# Editing a minibinder against a YdjC-like protein

The target is a YdjC-like protein from Selenomonas, possibly a single domain of it. The site spans several loops, a short strand and neighbouring helices, and the binder has 64 residues. All structures and outcomes here are computed predictions, untested by experiment.

Target sequence: MNMNNVALIKAAFKDLDAFSVTMDVDWASDYVIKEAVTFFQGCQIPLTLFFTHTSPYIHHLIRTESVSYGIHPNFIQPSSQGEDKEAVIHYCMTHFPQAEAFRAHRWYADNDIYTELYNRGIRYESNLCTMLDVIPPFVHRSGMVSFPAFFEDGAYLYHGLDLNFSSVKSYFEQPGVKVINIHPMHLLINTPDFQYMRDIKDSVSRDVWNSISDEIIEQIRNKAARGITDFITELADYLVQKNVPQYTLAQLYHMI

Starting binder: MILGGITESVLNKDENYLYEVWELYDEDTNTTTIIEVLYKFDDDDDDDDDDGYLILVEKRIIRR

The predicted pose of the binder on its target:
Amino acid sequence: MNMNNVALIKAAFKDLDAFSVTMDVDWASDYVIKEAVTFFQGCQIPLTLFFTHTSPYIHHLIRTESVSYGIHPNFIQPSSQGEDKEAVIHYCMTHFPQAEAFRAHRWYADNDIYTELYNRGIRYESNLCTMLDVIPPFVHRSGMVSFPAFFEDGAYLYHGLDLNFSSVKSYFEQPGVKVINIHPMHLLINTPDFQYMRDIKDSVSRDVWNSISDEIIEQIRNKAARGITDFITELADYLVQKNVPQYTLAQLYHMI
Amino acid sequence: MILGGITESVLNKDENYLYEVWELYDEDTNTTTIIEVLYKFDDDDDDDDDDGYLILVEKRIIRR
Repeated sequence: MNMNNVALIKAAFKDLDAFSVTMDVDWASDYVIKEAVTFFQGCQIPLTLFFTHTSPYIHHLIRTESVSYGIHPNFIQPSSQGEDKEAVIHYCMTHFPQAEAFRAHRWYADNDIYTELYNRGIRYESNLCTMLDVIPPFVHRSGMVSFPAFFEDGAYLYHGLDLNFSSVKSYFEQPGVKVINIHPMHLLINTPDFQYMRDIKDSVSRDVWNSISDEIIEQIRNKAARGITDFITELADYLVQKNVPQYTLAQLYHMI
Repeated sequence: MILGGITESVLNKDENYLYEVWELYDEDTNTTTIIEVLYKFDDDDDDDDDDGYLILVEKRIIRR
């Protein structure tokens, strides 16, 4: 049955043109996560979130089934999730026992991690990022289904690319399954360049990051220049206007 | 049928990079797509906790 997944993936996705918006929460506060979720859901854009930790709002999202979700393990030590890869997997699966998806923090996972996560019930992932190239979904040798990431906001900012969405619209018009990776903190502060976010991260502890309030967001939000929120707003408008289907990764996986 | 996996992975914290090679095989066309990705740490060499980014800085896609 699972050995036929490869043929079913080819049949399901061969001619599919679709978007999937995902977010790595990266230990952001409940306020920041909620505002990011509200932004996309206000546009009727379905979401997949990759969770790093537990919180009252994250439990709310899971209990109400308000978003699709997976785990966001950090396998590069040191990790707040555990002292080695086995401990990290145990942490994530203990807190999210029904999760079927993962995306590794900082993209790092190896084939042994894939096998262990598959044995724990993980079935699909989004770890390969090729920025603005469309790579079709495929089956990893572990049996896990891969949905490569087409876009990541952090990398876009790092390369100093044009924050007017029109400058890259033609890339988004390519056919295929296009997975979009957004970080709630970038969306909330309208990051204008990569160093801006780096300076903020360097200035706060994890405890402060995990508890950032609306008052702090207002203090640090970029109001002076065009930023990534402007880009993402134009992208969201494009997604709504384009009339191309939008799916969570769970919805894509269950098309198989 | 597209079947894939990581065929090479080098995490070098001293030089601040992650290098991976992915190979995807399409059984219907008998073609292999090789995807090389280079990620760099965004800040420095230590990346001592969950705060660091690995940023895609180079990619190469080869079809054979």

Each round edits the best design so far, and only improvements carry forward. Edited residues belong to the binder, and the partners they touch belong to the target.

1. Ile2 rests against Pro136 and Phe138, while Glu20 grazes Trp107, Tyr108 and Ala109. Is the I2L, E20Q variant predicted to bind worse than the starting design? No, it is about equivalent. Leu2 keeps the same partners, as suits a similar hydrophobic side chain. Gln20 adds a hydrogen bond to the Ala109 backbone, apparently worth little.

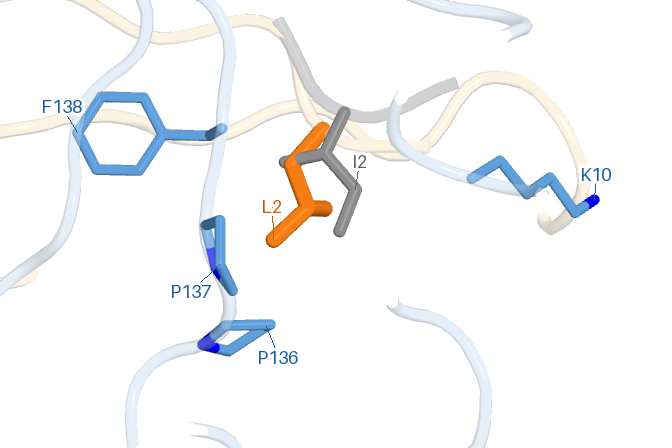
I2L near target Pro136 and Phe138, with the old side chain gray, the new one orange and target residues blue. In every panel, a dashed line is a polar contact in that particular model; the text counts only contacts that most of the models share.

2. Met1 touches Val6, and Gly5 lies at the edge of Phe138 and His140. Would M1G with G5E likely compromise the binder's hold? No, the predicted hold tightens, and both edits carry forward. Gly1 makes little contact, while Glu5 forms a salt bridge with Arg141. That charge pairing may help, but neither edit is tested alone.

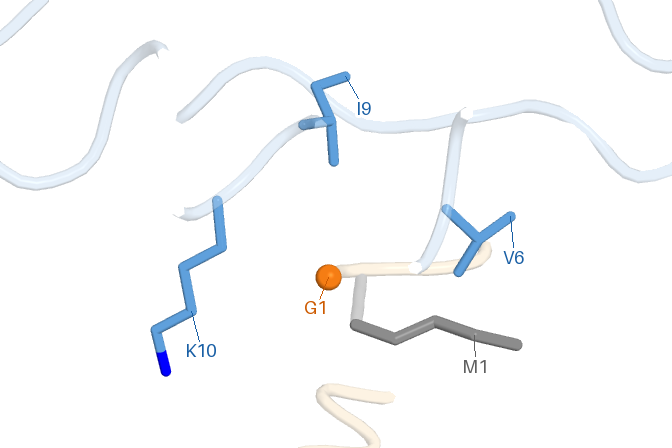
M1G near target Val6, Ile9 and Lys10.

3. Ile6 touches Asp110 and bonds through its backbone to Asn111, as Asp51 does to Arg106. Would I6A with D51M hurt how the binder sticks? No real effect is predicted. Ala6 keeps the backbone bond, which needs no particular side chain, but loses Asp110. Met51 lies against Lys201, Arg206 and Trp209, so gains and losses may cancel.

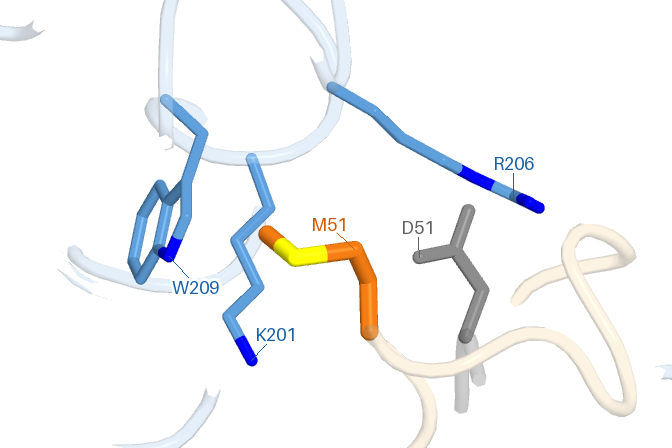
D51M near target Lys201, Arg206 and Trp209.

4. Glu20 skims Trp107 through Ala109, and Asp49 lies along Pro78, Ser79 and Ser80. Does E20R with D49F retain, exceed or fall short of the predicted binding of the best design so far? It retains it. Arg20 bonds to the backbones of Trp107 and Ala109. Phe49 keeps the aspartate's partners, suggesting this contact needs no charge.

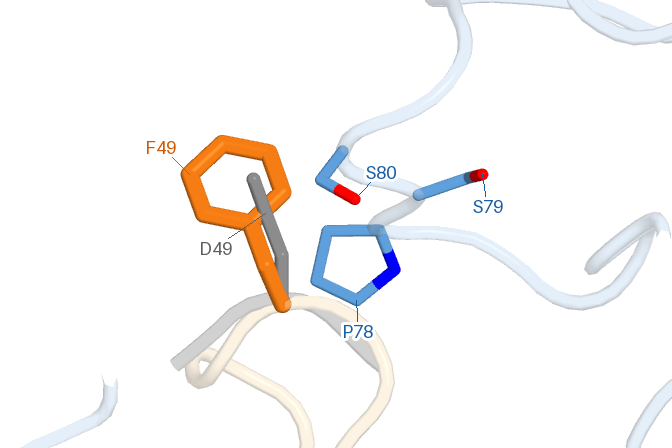
D49F near target Pro78, Ser79 and Ser80.

5. Ile6 touches Asp110, Leu18 touches Tyr108, and Leu24 touches Phe138. Leu56 sits against Thr130 and Met131, its backbone bonded to His159. Would skipping the I6L, L18K, L24F, L56Q variant mean missing a better binder? No, predicted binding falls sharply. Leu6, Lys18 and Phe24 all add contacts, but Gln56 has no lasting partner. Losing a hydrophobic anchor there is a plausible cause, though four simultaneous edits leave the blame uncertain.

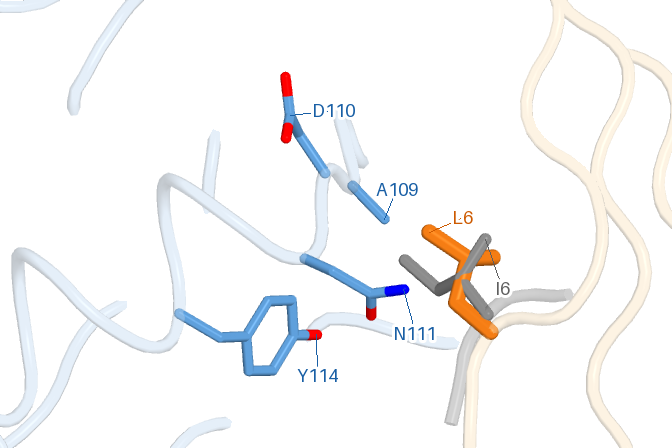
I6L near target Ala109, Asp110, Asn111 and Tyr114.

6. Ile2 meets Pro136 and Phe138, while Lys59 bonds to the Thr130 and Met131 backbones and pairs with Asp133. Is the I2L, K59R variant predicted to bind worse than the best design so far? No, it is comparable. Leu2 again matches isoleucine. Arg59 loses Thr130 but keeps the Met131 bond and the salt bridge, so either positive side chain seems adequate.

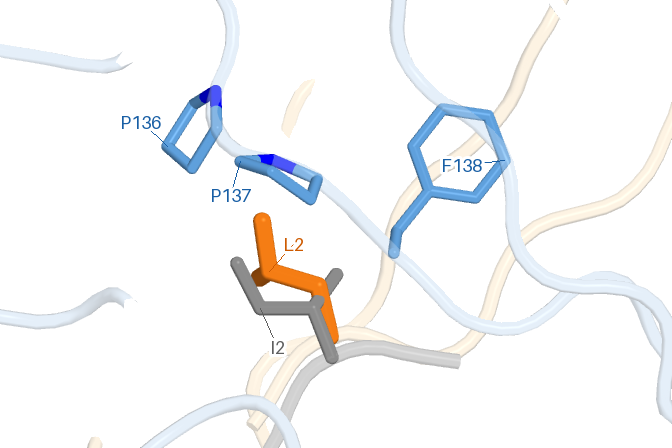
I2L near target Pro136, Pro137 and Phe138.

7. Glu5 pairs with Arg141, and Tyr39 leans on Trp107. Would E5A with Y39K loosen the hold? It is predicted to stay about the same. Ala5 still touches Arg141, and Lys39 lies against Trp107 while bonding to its backbone. The lost salt bridge is either dispensable or offset, which cautions against crediting it for round 2.

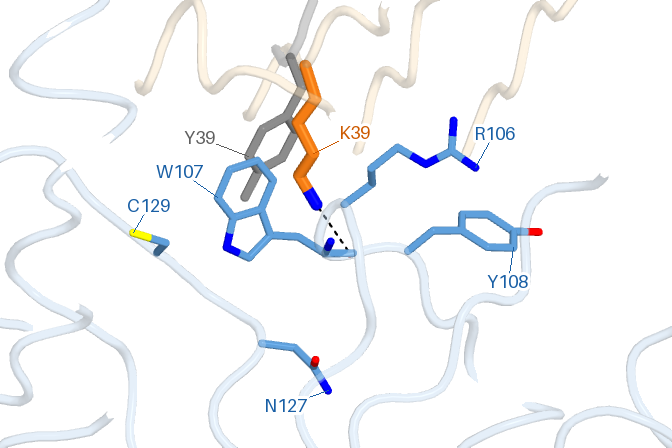
Y39K near target Arg106, Trp107 and Tyr108.

8. Leu3 touches Val6, and Leu24 touches Phe138. Would L3Y with L24H hurt binding? Yes, it is predicted to. Tyr3 adds Met1 and Met3 as partners and His24 stays against Phe138, while the binder's Ile2 loses Pro136. The more polar histidine may suit this hydrophobic patch poorly, but the contacts do not settle the cause.

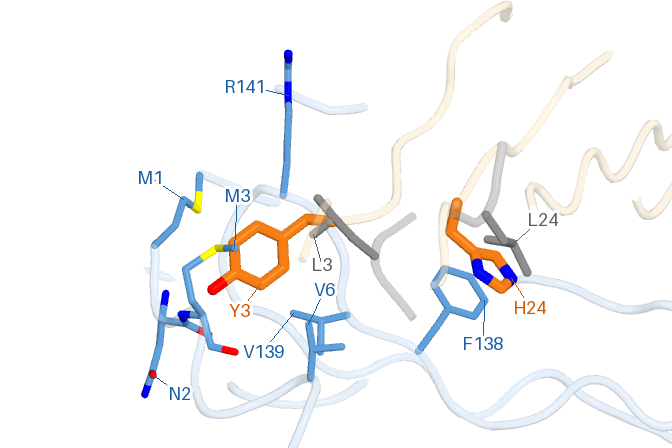
L3Y and L24H near target Met1, Met3, Val6 and Phe138.

9. Asp50 nestles against Trp27, hydrogen bonds with Asn74 and Ser80, and pairs with Arg206. Asp51 bonds through its backbone to Arg106. Does D50E with D51N match, exceed or trail the best design so far? It exceeds it in predicted binding, and both edits carry forward. Glu50 keeps those interactions and adds a hydrogen bond to Ser79. Asn51 touches Trp209, its backbone now bonded to Lys201. The longer acid may fit this polar pocket better, although the binder's neighbouring Asp49 also changes partners, gaining a salt bridge with Arg198.

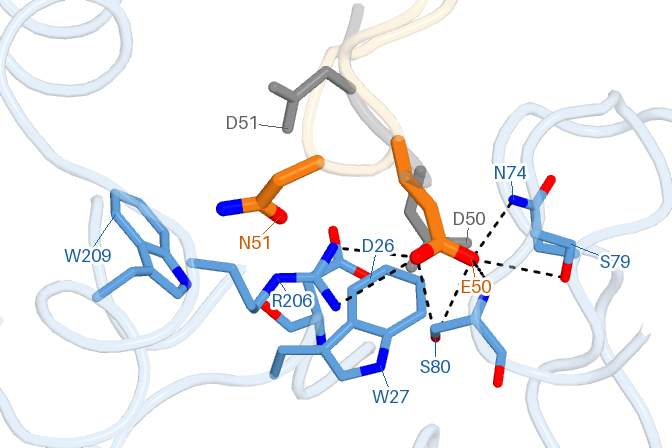
D50E and D51N near target Trp27, Asn74, Ser79, Ser80, Arg206 and Trp209.

10. Ser9 grazes Tyr108, and Val57 rests on Tyr158. Would passing over S9N with V57T forfeit a better binder? No, predicted binding is about the same. Asn9 bonds to the Ala109 backbone, while the more polar Thr57 only brushes Tyr158 and His159. Both changes may be too peripheral to matter.

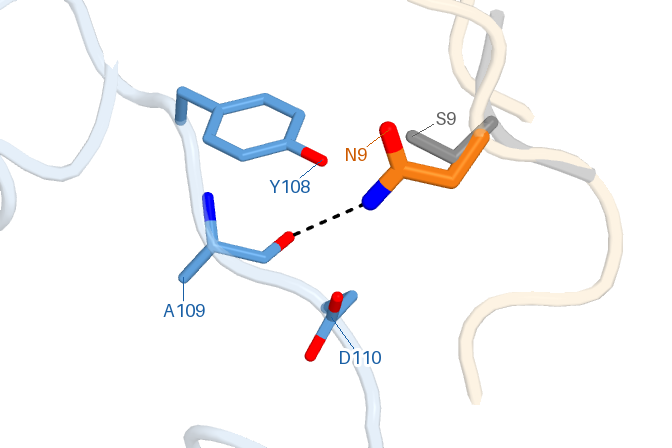
S9N near target Tyr108, Ala109 and Asp110.

11. Leu3 now touches Met1, and Glu20 skims Trp107 through Ala109. Asp42 contacts Phe194 and pairs with Arg198, while Tyr53 lies among His183, His186, Phe194 and Lys201. Is the L3R, E20Q, D42P, Y53D variant predicted to bind worse? No, it is better, and all four edits carry forward. Arg3 touches Val6, Gln20 bonds to the Ala109 backbone, and Pro42 meets Tyr158 and Phe194. Asp53 forms salt bridges with Arg198 and Lys201. Placing proline against aromatic rings and an acid between positive charges plausibly helps, but no edit is isolated.

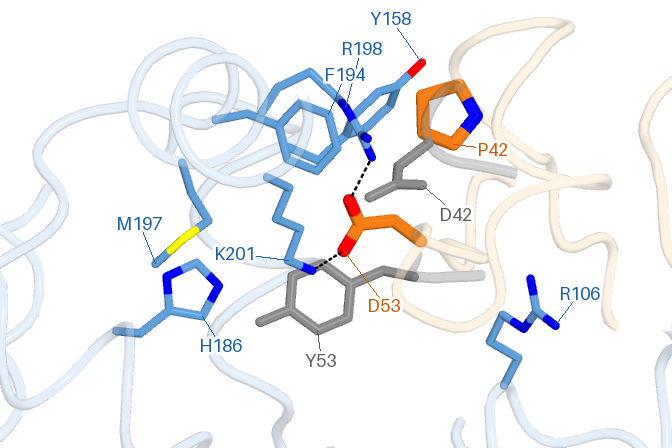
Y53D and D42P near target Tyr158, His186, Phe194, Arg198 and Lys201.

12. Phe41 touches Ile76, and Leu54 lies against Arg106. Would F41L with L54E compromise the hold? Yes, the modelled hold weakens. Leu41 shifts to Arg106, and the binder's Pro42 loses both aromatic partners. Glu54 bonds to His72, His105 and His183, but sits close to Asp24, Asp26 and Glu152. Repulsion from those acids may outweigh the new bonds, though F41L could contribute.

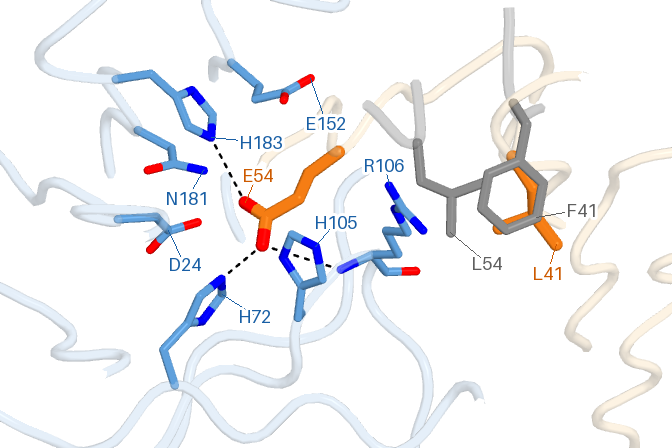
L54E and F41L near target Asp24, His72, His105, Arg106, Glu152 and His183, with the old binder laid onto the new pose.

13. Val37 grazes Leu128, Cys129 and Thr130, and Val57 now only brushes Tyr158 and His159. Would V37N with V57T hurt binding? The prediction shows little effect. Asn37 bonds to the Cys129 backbone, and Thr57 stays marginal. The new bond may simply replace one with water.

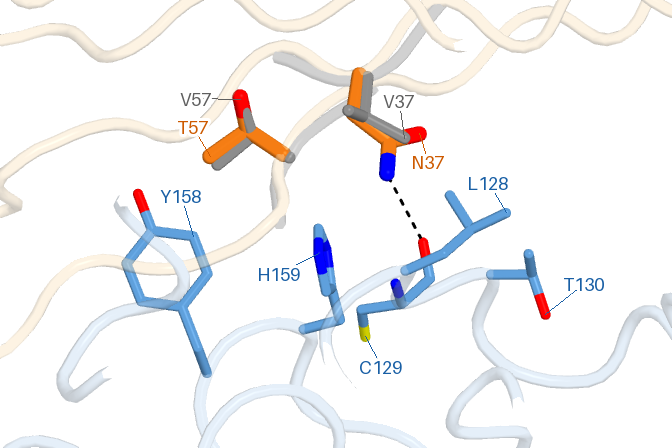
V37N and V57T near target Leu128, Cys129, Thr130, Tyr158 and His159.

14. Ser9 skims Tyr108 and Ala109, while Val57 skims Tyr158 and His159. On this newer background, does S9N with V57T retain, exceed or fall short of the predicted binding? It retains it. Thr57 changes little, and Asn9 gains a bond to the Ala109 backbone as the binder's Gln20 loses its own, perhaps an even trade.

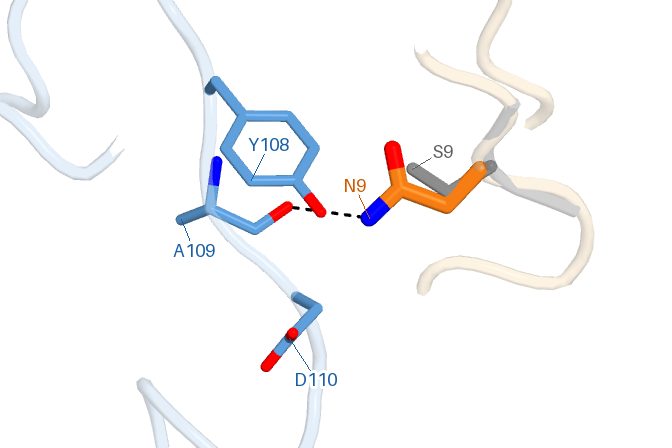
S9N near target Tyr108, Ala109 and Asp110.

15. Ser9 again borders Tyr108 and Ala109, and Asn16 has no lasting target contact. Would leaving out S9N with N16G mean missing a better binder? No, predicted binding is much the same. Asn9 bonds to the Ala109 backbone, once more without evident benefit, and Gly16 remains away from the interface.

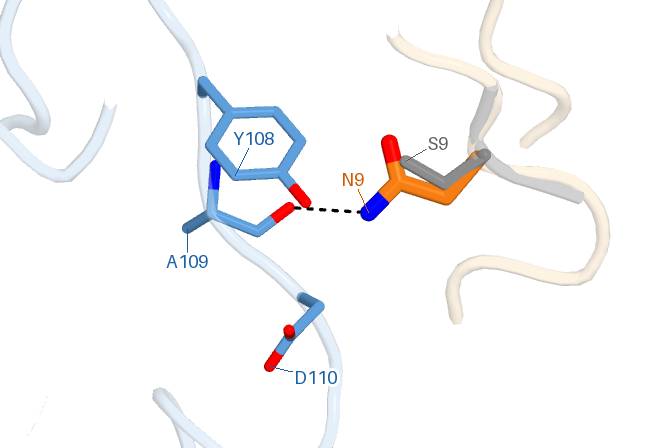
S9N beside target Tyr108, Ala109 and Asp110.

The best design overall comes from round 11 and carries M1G, L3R, G5E, E20Q, D42P, D50E, D51N and Y53D. It is predicted to bind far better than the start, with a confidently modelled interface.

Final binder: GIRGEITESVLNKDENYLYQVWELYDEDTNTTTIIEVLYKFPDDDDDDDENGDLILVEKRIIRR

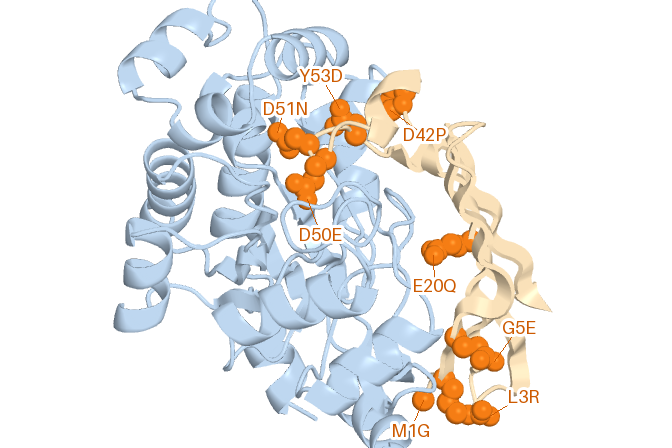
The final complex, with the target pale blue, the binder pale orange and side chains that differ from the start shown as orange spheres.

The predictions favor a binder whose first strand pairs, through the backbones of positions 2 and 4, with target Val139 and Arg141. Hydrophobic binder residues at 2, 22 and 24 cover target Phe138, while those at 42 and 55 meet Tyr158 and Phe194, and leucine at 56 meets Thr130 and Met131. The favored charges are glutamate at binder position 50 for the pocket around target Asn74, Ser80 and Arg206, aspartate at 53 for Arg198 and Lys201, and lysine or arginine at 59 for Asp133.

With the caveat that edits always came in groups, the predictions argue against an acid at binder position 54, near the target's own acids, and against polar replacements for Leu56 or possibly Leu24. Extra hydrogen bonds from binder positions 9, 20 and 37 to the target backbone show no clear predicted benefit of their own.